# A nanobody against a mycobacterial STAS domain

The target was a STAS domain-containing protein from Mycobacteriaceae, and the binder a 117-residue nanobody. All structures and binding effects described here were computed, and none was measured.

Target sequence: MTTPLTVQTRREEDTVVLEAVGEIDASNVSRFAEALDTATSQATDKLVVDLSAVEYLDSAAINVLVPHAESLHIVANPLLLRAFQVSGLAALARIDEAARDGNH

Starting design: EVQLVESGGGLVQTGGSLRLSCTASGSISNFLLMGWYRQVPGTQYELVAGIYQVGVILYEDSVKGRFTISRDNAKNTLYLQMNSLKPEDTGMYYCAGLLKIWGPPSWGQGTQVTVSS

The two are predicted to dock like this:
């Protein structure tokens, strides 16, 4: 049984966006890695990785992201910020927090 | 379960040097973050120096330029070279490592560093 994860790639004009929904762990990380490899090959500049709907990730996901870090612009669910900070990924990749819906 | 054991603490005069060692019972290459923390009496633990698995190194501002963190993966050992020591560096120094993002860190038992005037 694998942890639920949906990944899809979309193109917004000249920007490639990889969107993930759910949780990323060792049980499903190969699907995420495959999608990430494909999306980076399609991007001409930075790849946007939209993790705003990802509620959990572990070191398996971090290990997949690290080789691509300098070419990534990650949009992160605030719940993930600790993961990016303690792994050191925040020092290598552009990471922005996802906006909170209706929070002013 | 990886155990961490510190050594190298002691009493030293202001301006002196010490080298702390932290030896792990297993591979240190799997730690996401390893570091040296110190406890200033009456306060929380503070990170003195850290090294991430990805190679990024961080220092607390008050030790920058005086302390150097390094690791030897082959010996499973983390080091802290402390130069130009000041009385305010006095404290209990702990080695810590984080194996899992959401798990608890592993801690050593600590080694006392005392810097006399």
């Amino acid at each position: 049984m694998t942890t639920p994860l949906t990944v899809q790639t979309r193109r917004e004009e000249d920007t490639v966006v990889l969107e993930a929904v759910g949780e990323i762990d060792a049980s499903n990380v190969s699907r995420f890695a495959e999608a990430l490899d494909t999306a980076t090959s399609q991007a001409t500049d930075k790849l946007v990785v939209d993790l705003s709907a990802v509620e959990y990730l572990d070191s398996a996901a971090i290990n997949v992201l690290v080789p691509h870090a300098e070419s990534l612009h990650i949009v992160a669910n605030p719940l993930l910020l600790r993961a990016f900070q303690v792994s050191g990924l925040a020092a290598l990749a552009r990471i922005d927090e996802a906006a909170r819906d209706g929070n002013h | 379960e990886v155990q961490l054991v510190e050594s190298g603490g002691g009493l030293v005069q202001t301006g002196g040097s010490l080298r702390l060692s932290c030896t792990a019972s297993g591979s240190i290459s799997n730690f996401l973050l390893m570091g040296w923390y110190r406890q200033v009496p009456g306060t929380q633990y503070e990170l003195v120096a850290g090294i991430y698995q990805v190679g990024v190194i961080l220092y607390e501002d008050s030790v920058k330029g005086r302390f150097t963190i390094s690791r030897d993966n082959a010996k499973n050992t983390l080091y802290l070279q402390m130069n130009s020591l000041k009385p305010e560096d006095t404290g209990m120094y702990y080695c810590a490592g984080l194996l899992k993002i959401w798990g608890p860190p592993s801690w050593g038992q600590g080694t006392q560093v005392t810097v006399s005037s």

Residues are numbered sequentially along each chain, not by an antibody scheme.

The starting model engaged the target through two loops. In CDR2, Tyr52 lay against the target's Val86, Ser87 and Gly88, while Val54 and Val56 made nonpolar contacts nearby. In CDR3, Leu98 and Ile101 both met the target's Val86, and Trp102 rested on its Tyr56, Arg82 and Ala83. CDR1 only grazed the surface. Each candidate was made from the best design so far, the working design, and compared with it.

## 1. Leu32Thr and Val54Tyr

Leu32 in CDR1 brushed the target's Ser59, Val86 and Ser87, while Val54 in CDR2 packed against its Val66, Gly88 and Leu92. Together, the substitutions were expected to reduce affinity. The candidate could not be placed reliably on the target. Lost nonpolar surface at 32 or added bulk at 54 could have been responsible.

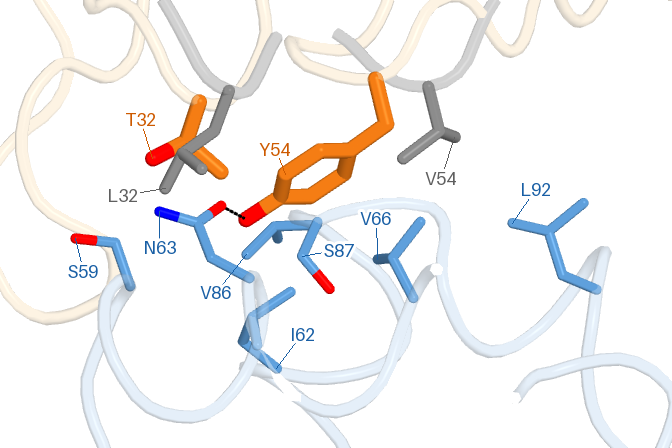
Leu32Thr and Val54Tyr near the target's Ser59, Val66, Val86 and Leu92, with old side chains gray, new ones orange and target residues blue. Here and below, any dashes link polar atoms that lie close in one sampled model; the text counts only contacts that most of the models share.

## 2. Leu32Val and Leu98Pro

This candidate shortened the lightly engaged Leu32 and replaced Leu98, which rested on the target's Val86 from CDR3. The result was a predicted loss, with no dependable binding geometry. Proline restricts the backbone and may have distorted CDR3, but its effect could not be separated from the valine's.

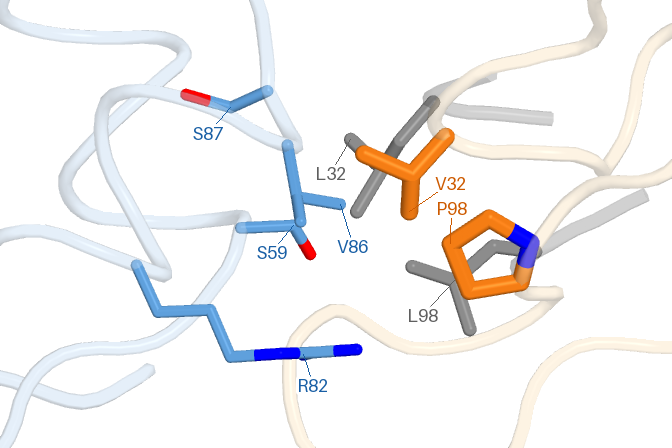
Leu32Val and Leu98Pro with the target's Ser59, Arg82, Val86 and Ser87.

## 3. Val56Asn

Val56 in CDR2 packed against the target's Ala91. Asparagine was predicted to be deleterious, and the binder's position became uncertain. An amide may have been a poor substitute for a compact, branched side chain beside a nonpolar surface.

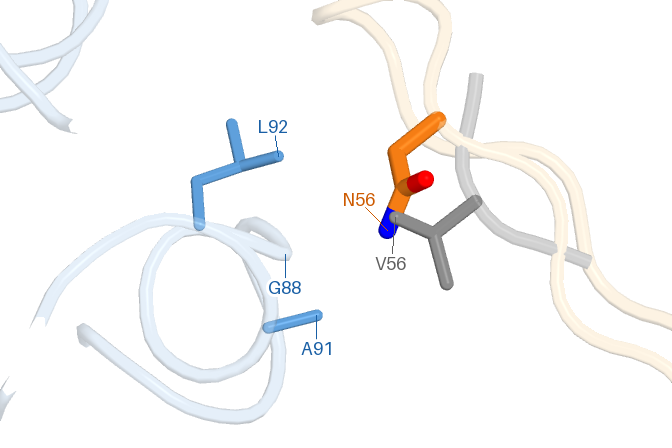
Val56Asn beside the target's Gly88, Ala91 and Leu92.

## 4. Leu33Thr

Leu33 in CDR1 made only glancing contact with the target's Val86. Threonine was expected to reduce affinity and yielded no convincing complex. So slight a contact hardly explained this, although the leucine may have supported the binder's own loops.

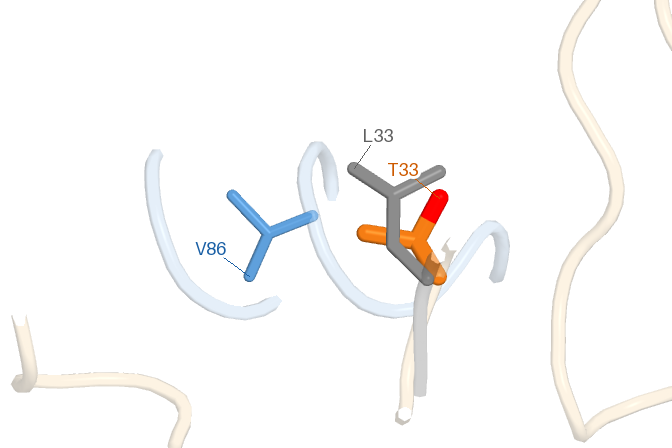
Leu33Thr near the target's Val86.

## 5. Tyr52Thr

Tyr52 in CDR2 covered the target's Val86, Ser87 and Gly88 and hydrogen-bonded to its Gln85 backbone. The substitution brought a large predicted loss, and no reliable pose emerged. Threonine retained a hydroxyl but probably lacked the ring's reach and broad packing face.

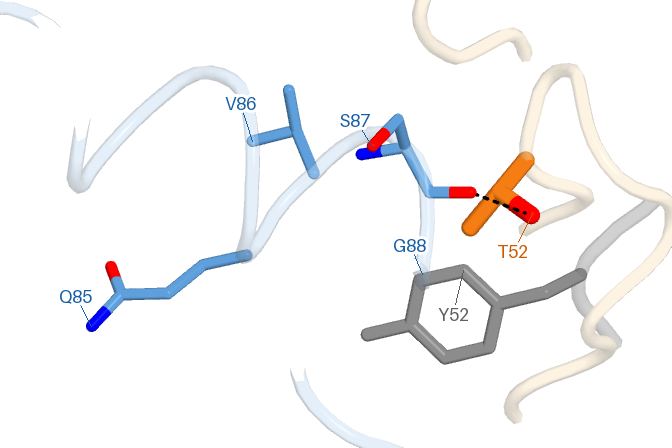
Tyr52Thr against the target's Gln85, Val86, Ser87 and Gly88.

## 6. Gln53His

Gln53 in CDR2 lay just within reach of the target's Asn63. Histidine was predicted to be deleterious, leaving the complex poorly defined. A rigid ring may have met that polar partner less readily than a flexible amide did.

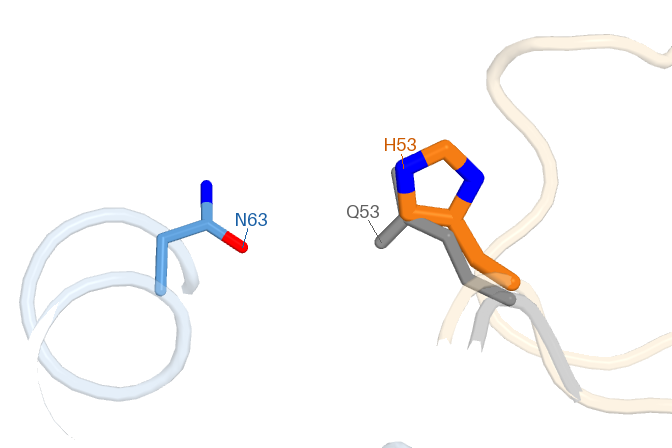
Gln53His near the target's Asn63.

## 7. Leu98Trp

The binder's Leu98, in contact with the target's Val86, was enlarged to tryptophan. This was expected to reduce affinity, and the candidate found no clear seat on the target. The indole was plausibly too bulky for the space that leucine filled.

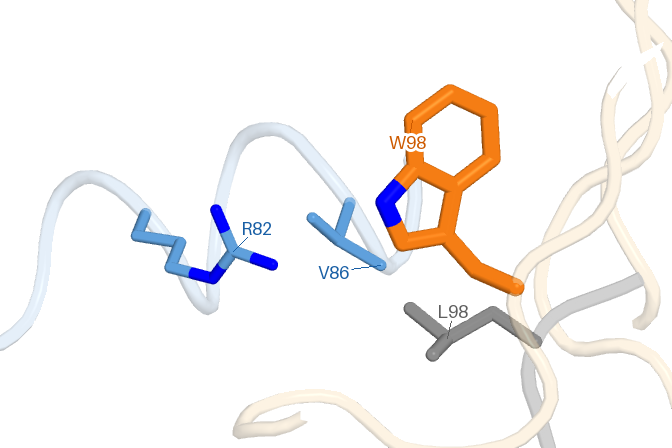
Leu98Trp with the target's Arg82 and Val86.

## 8. Val56Thr

The binder's Val56, packed against the target's Ala91, was exchanged for a similarly shaped residue bearing a hydroxyl. The outcome was a predicted gain, and this candidate became the working design.

Thr56 packed against the target's Val66, and contacts changed well beyond that site. The binder's Leu32 settled onto the target's Ser59 and Ile62. Tyr52 reached the target's Val66, giving up its packing on Val86 and Ser87 and its bond to the Gln85 backbone. The benefit may have come from this reseating rather than from the hydroxyl itself.

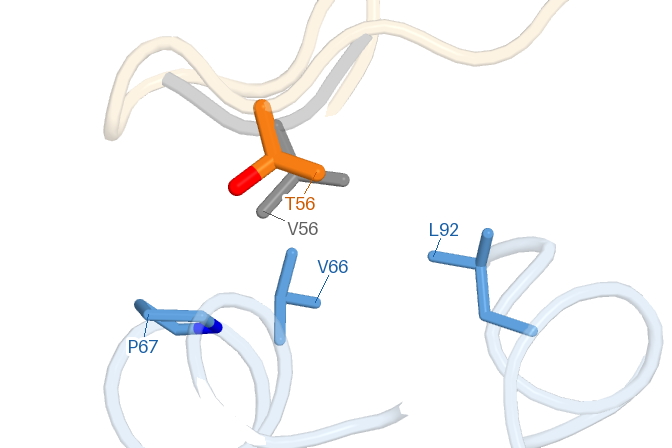
Val56Thr near the target's Val66, Pro67 and Leu92, with the preceding binder superposed on the candidate's pose.

## 9. Val54Ile

In the working design, Val54 now packed against the target's Asn63. Adding one carbon was expected to reduce affinity sharply, and no trustworthy pose was obtained. The fit against this helix was probably tight, a reading also compatible with the earlier Val54Tyr candidate.

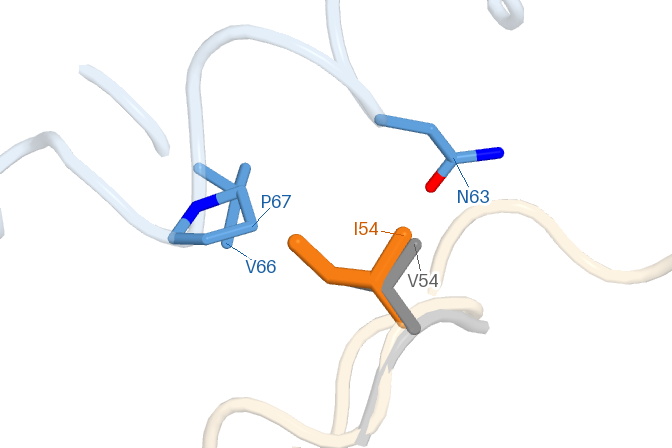
Val54Ile near the target's Asn63, Val66 and Pro67, with the candidate superposed on the preceding design's pose.

## 10. Ile101Leu

Ile101 in CDR3 packed against the target's Asp58, Ile62, Ala83 and Ser87, and its backbone hydrogen-bonded to the target's Ser59. Its isomer leucine was predicted to be beneficial and was carried forward.

Leu101 kept the packing on the target's Asp58, Ile62 and Ala83 and added Leu57, while Tyr52 regained its packing on the target's Ser87. Moving the branch one carbon outward apparently gave a better fit to this largely nonpolar site.

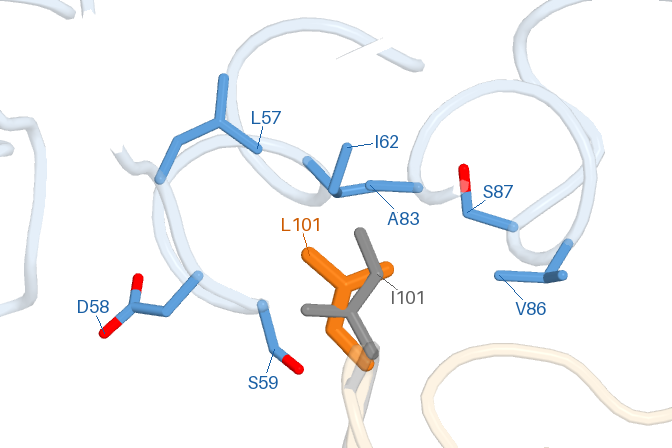
Ile101Leu among the target's Leu57, Asp58, Ile62, Ala83 and Ser87.

## 11. Leu98Asn and Leu101Tyr

Two CDR3 leucines were replaced: Leu98, on the target's Val86, and Leu101, among its Leu57, Asp58, Ile62 and Ala83. The pair gave a large predicted loss.

Asn98 made no lasting contact. Tyr101 packed against the target's Ser59, Ile62 and Ser87 and hydrogen-bonded to Asn63, while Trp102 gained the target's Asp58 and Ser59. However, the binder's Leu32 lost its packing and Gln53 lost a hydrogen bond it had formed with Asn63. The new contacts seemingly did not compensate, though neither substitution could be blamed alone.

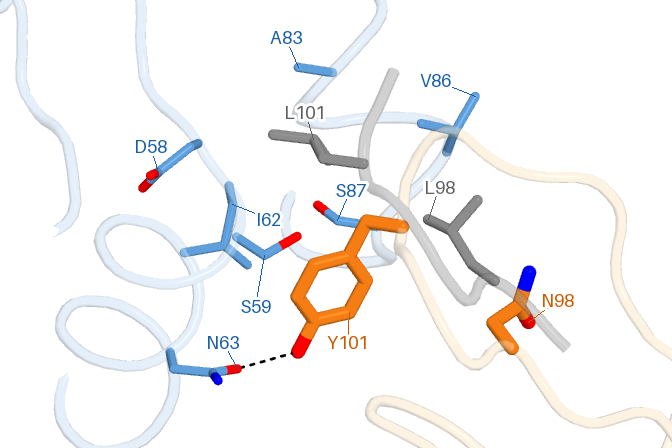
Leu98Asn and Leu101Tyr with the target's Ser59, Ile62, Asn63, Val86 and Ser87.

## 12. Leu58Ala

The binder's Leu58, in CDR2, packed against the target's Leu92. Truncation to alanine was expected to reduce affinity. The contact survived, but a lone methyl group presumably buried less of the target's leucine.

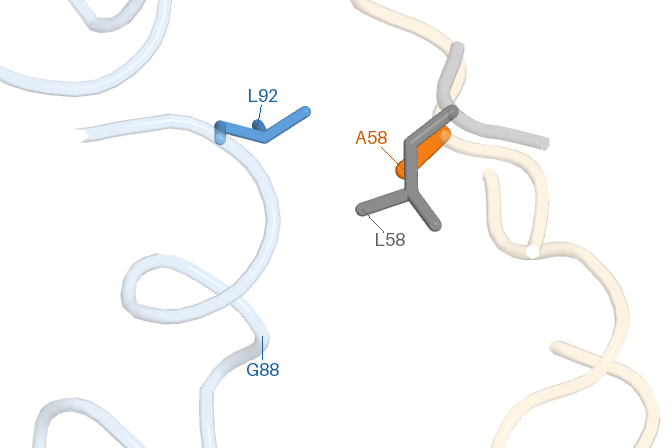
Leu58Ala near the target's Gly88 and Leu92.

## 13. Leu98Gly

This candidate removed the Leu98 side chain that rested on the target's Val86. It was predicted to be strongly deleterious. Gly98 had no persistent contact with the target, and probably both left a gap and loosened the loop. With the proline, tryptophan and asparagine candidates, this suggested a need for a medium-sized aliphatic residue.

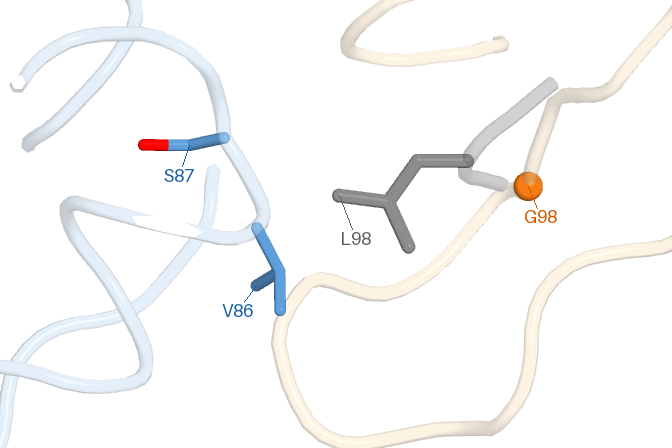
Leu98Gly beside the target's Val86 and Ser87.

## 14. Trp102Pro

Trp102 in CDR3 packed against the target's Tyr56 and Ala83 and hydrogen-bonded to its Leu57 backbone. A large predicted loss followed the change to proline. Pro102 merely grazed Tyr56, and the neighboring Leu101 lost its packing on the target's Leu57 and Asp58. The indole, offering both a broad face and a hydrogen-bond donor, appeared to hold this part of the loop in place.

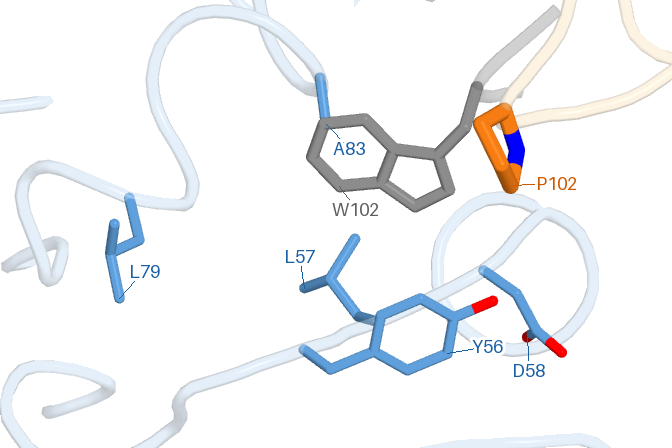
Trp102Pro with the target's Tyr56, Leu57, Asp58 and Ala83.

## 15. Leu101Val

The binder's Leu101, packed against the target's Leu57, Asp58, Ile62 and Ala83, was shortened to valine. This was expected to reduce affinity greatly.

The pose shifted. Val101 packed against the target's Arg82 and Ala83, with its backbone bonded to Arg82. Ser29 and Asn30 in CDR1 formed hydrogen bonds to the target's Asn63, and Asn30 also to its Ser59. Meanwhile Leu32 left the target's Ile62, and Tyr52 lost its Val66 packing and a bond to the Ser87 backbone. Valine was probably too short for the site that leucine occupied.

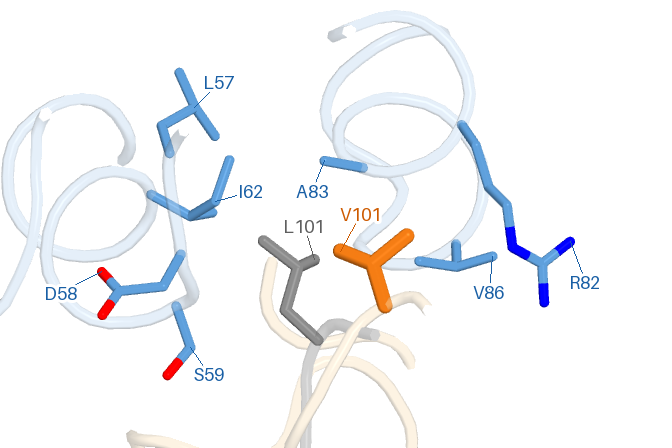
Leu101Val among the target's Leu57, Asp58, Ile62, Arg82 and Ala83.

## 16. Thr56Val and Leu99Lys

Thr56, packed against the target's Val66, was returned to valine, and Leu99 in CDR3, which had no stable target contact, became lysine. The combination was expected to enhance affinity and became the working design.

Val56 stayed on Val66, so the hydroxyl was not needed to keep that contact. Lys99 only brushed the target's Ser59. Valine may have suited its nonpolar partner in this pose, or lysine an exposed position, but the contacts did not settle which mattered.

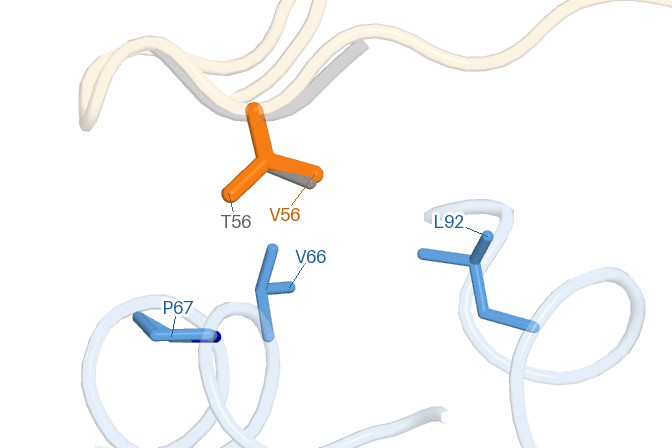
Thr56Val beside the target's Val66, Pro67 and Leu92.

## 17. Leu33Phe

The binder's Leu33 lightly touched the target's Val86, Ser87 and Gly88. Phenylalanine gave a predicted loss and was not retained. It grazed only Ser87, so the larger ring added no packing. As with threonine, the cause may have lain within the binder.

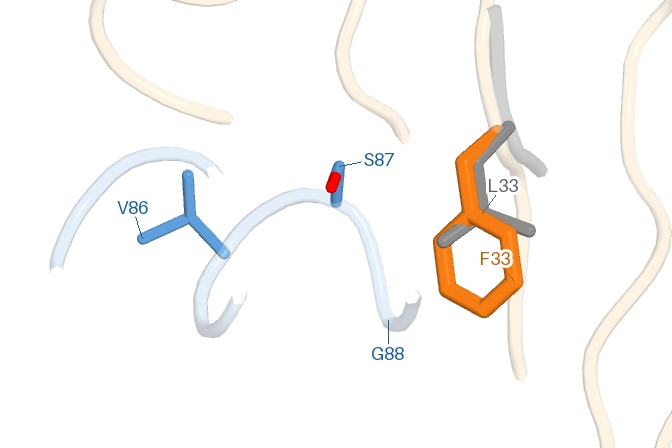
Leu33Phe near the target's Val86, Ser87 and Gly88.

## The final design and what the target favored

Candidate 16 was the best overall, with a confidently modelled interface and a large predicted gain over the start. Because position 56 had reverted, it differed from the starting design only by Leu99Lys and Ile101Leu.

Final design: EVQLVESGGGLVQTGGSLRLSCTASGSISNFLLMGWYRQVPGTQYELVAGIYQVGVILYEDSVKGRFTISRDNAKNTLYLQMNSLKPEDTGMYYCAGLKKLWGPPSWGQGTQVTVSS

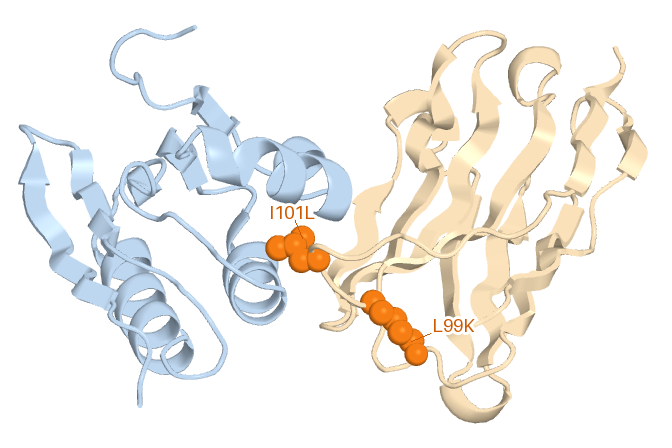
The final complex, with the target pale blue, the binder pale orange and side chains that differ from the start as orange spheres.

The predictions favored close, mostly nonpolar packing on the target's helices and adjoining loops. In CDR3, leucine at 101 fitted among the target's Leu57, Asp58, Ile62 and Ala83 better than isoleucine or valine. Tryptophan at 102 covered the target's Tyr56 and bonded to its Leu57 backbone, and leucine at 98 covered its Val86. Lysine was accepted at the peripheral position 99.

In CDR2, the favored residue at 52 was tyrosine, which packed against the target's Val66, Ser87 and Leu92 and hydrogen-bonded to the backbone of Ser87, Gly88 and Leu89. The target's Asn63 was best met by glutamine at 53 and a compact valine at 54. Position 56 suited valine or threonine against the target's Val66, and position 58 suited leucine against its Leu92. In CDR1, Leu32 covered the target's Ser59 and Ile62, and Leu33 was best left alone despite its slight contact.

The predictions argued against extra bulk at binder positions 33, 54 and 98, truncation at 52, 58, 98 and 101, asparagine at 56 and proline at 102. They also disfavored designs that gained hydrogen bonds while giving up established nonpolar packing.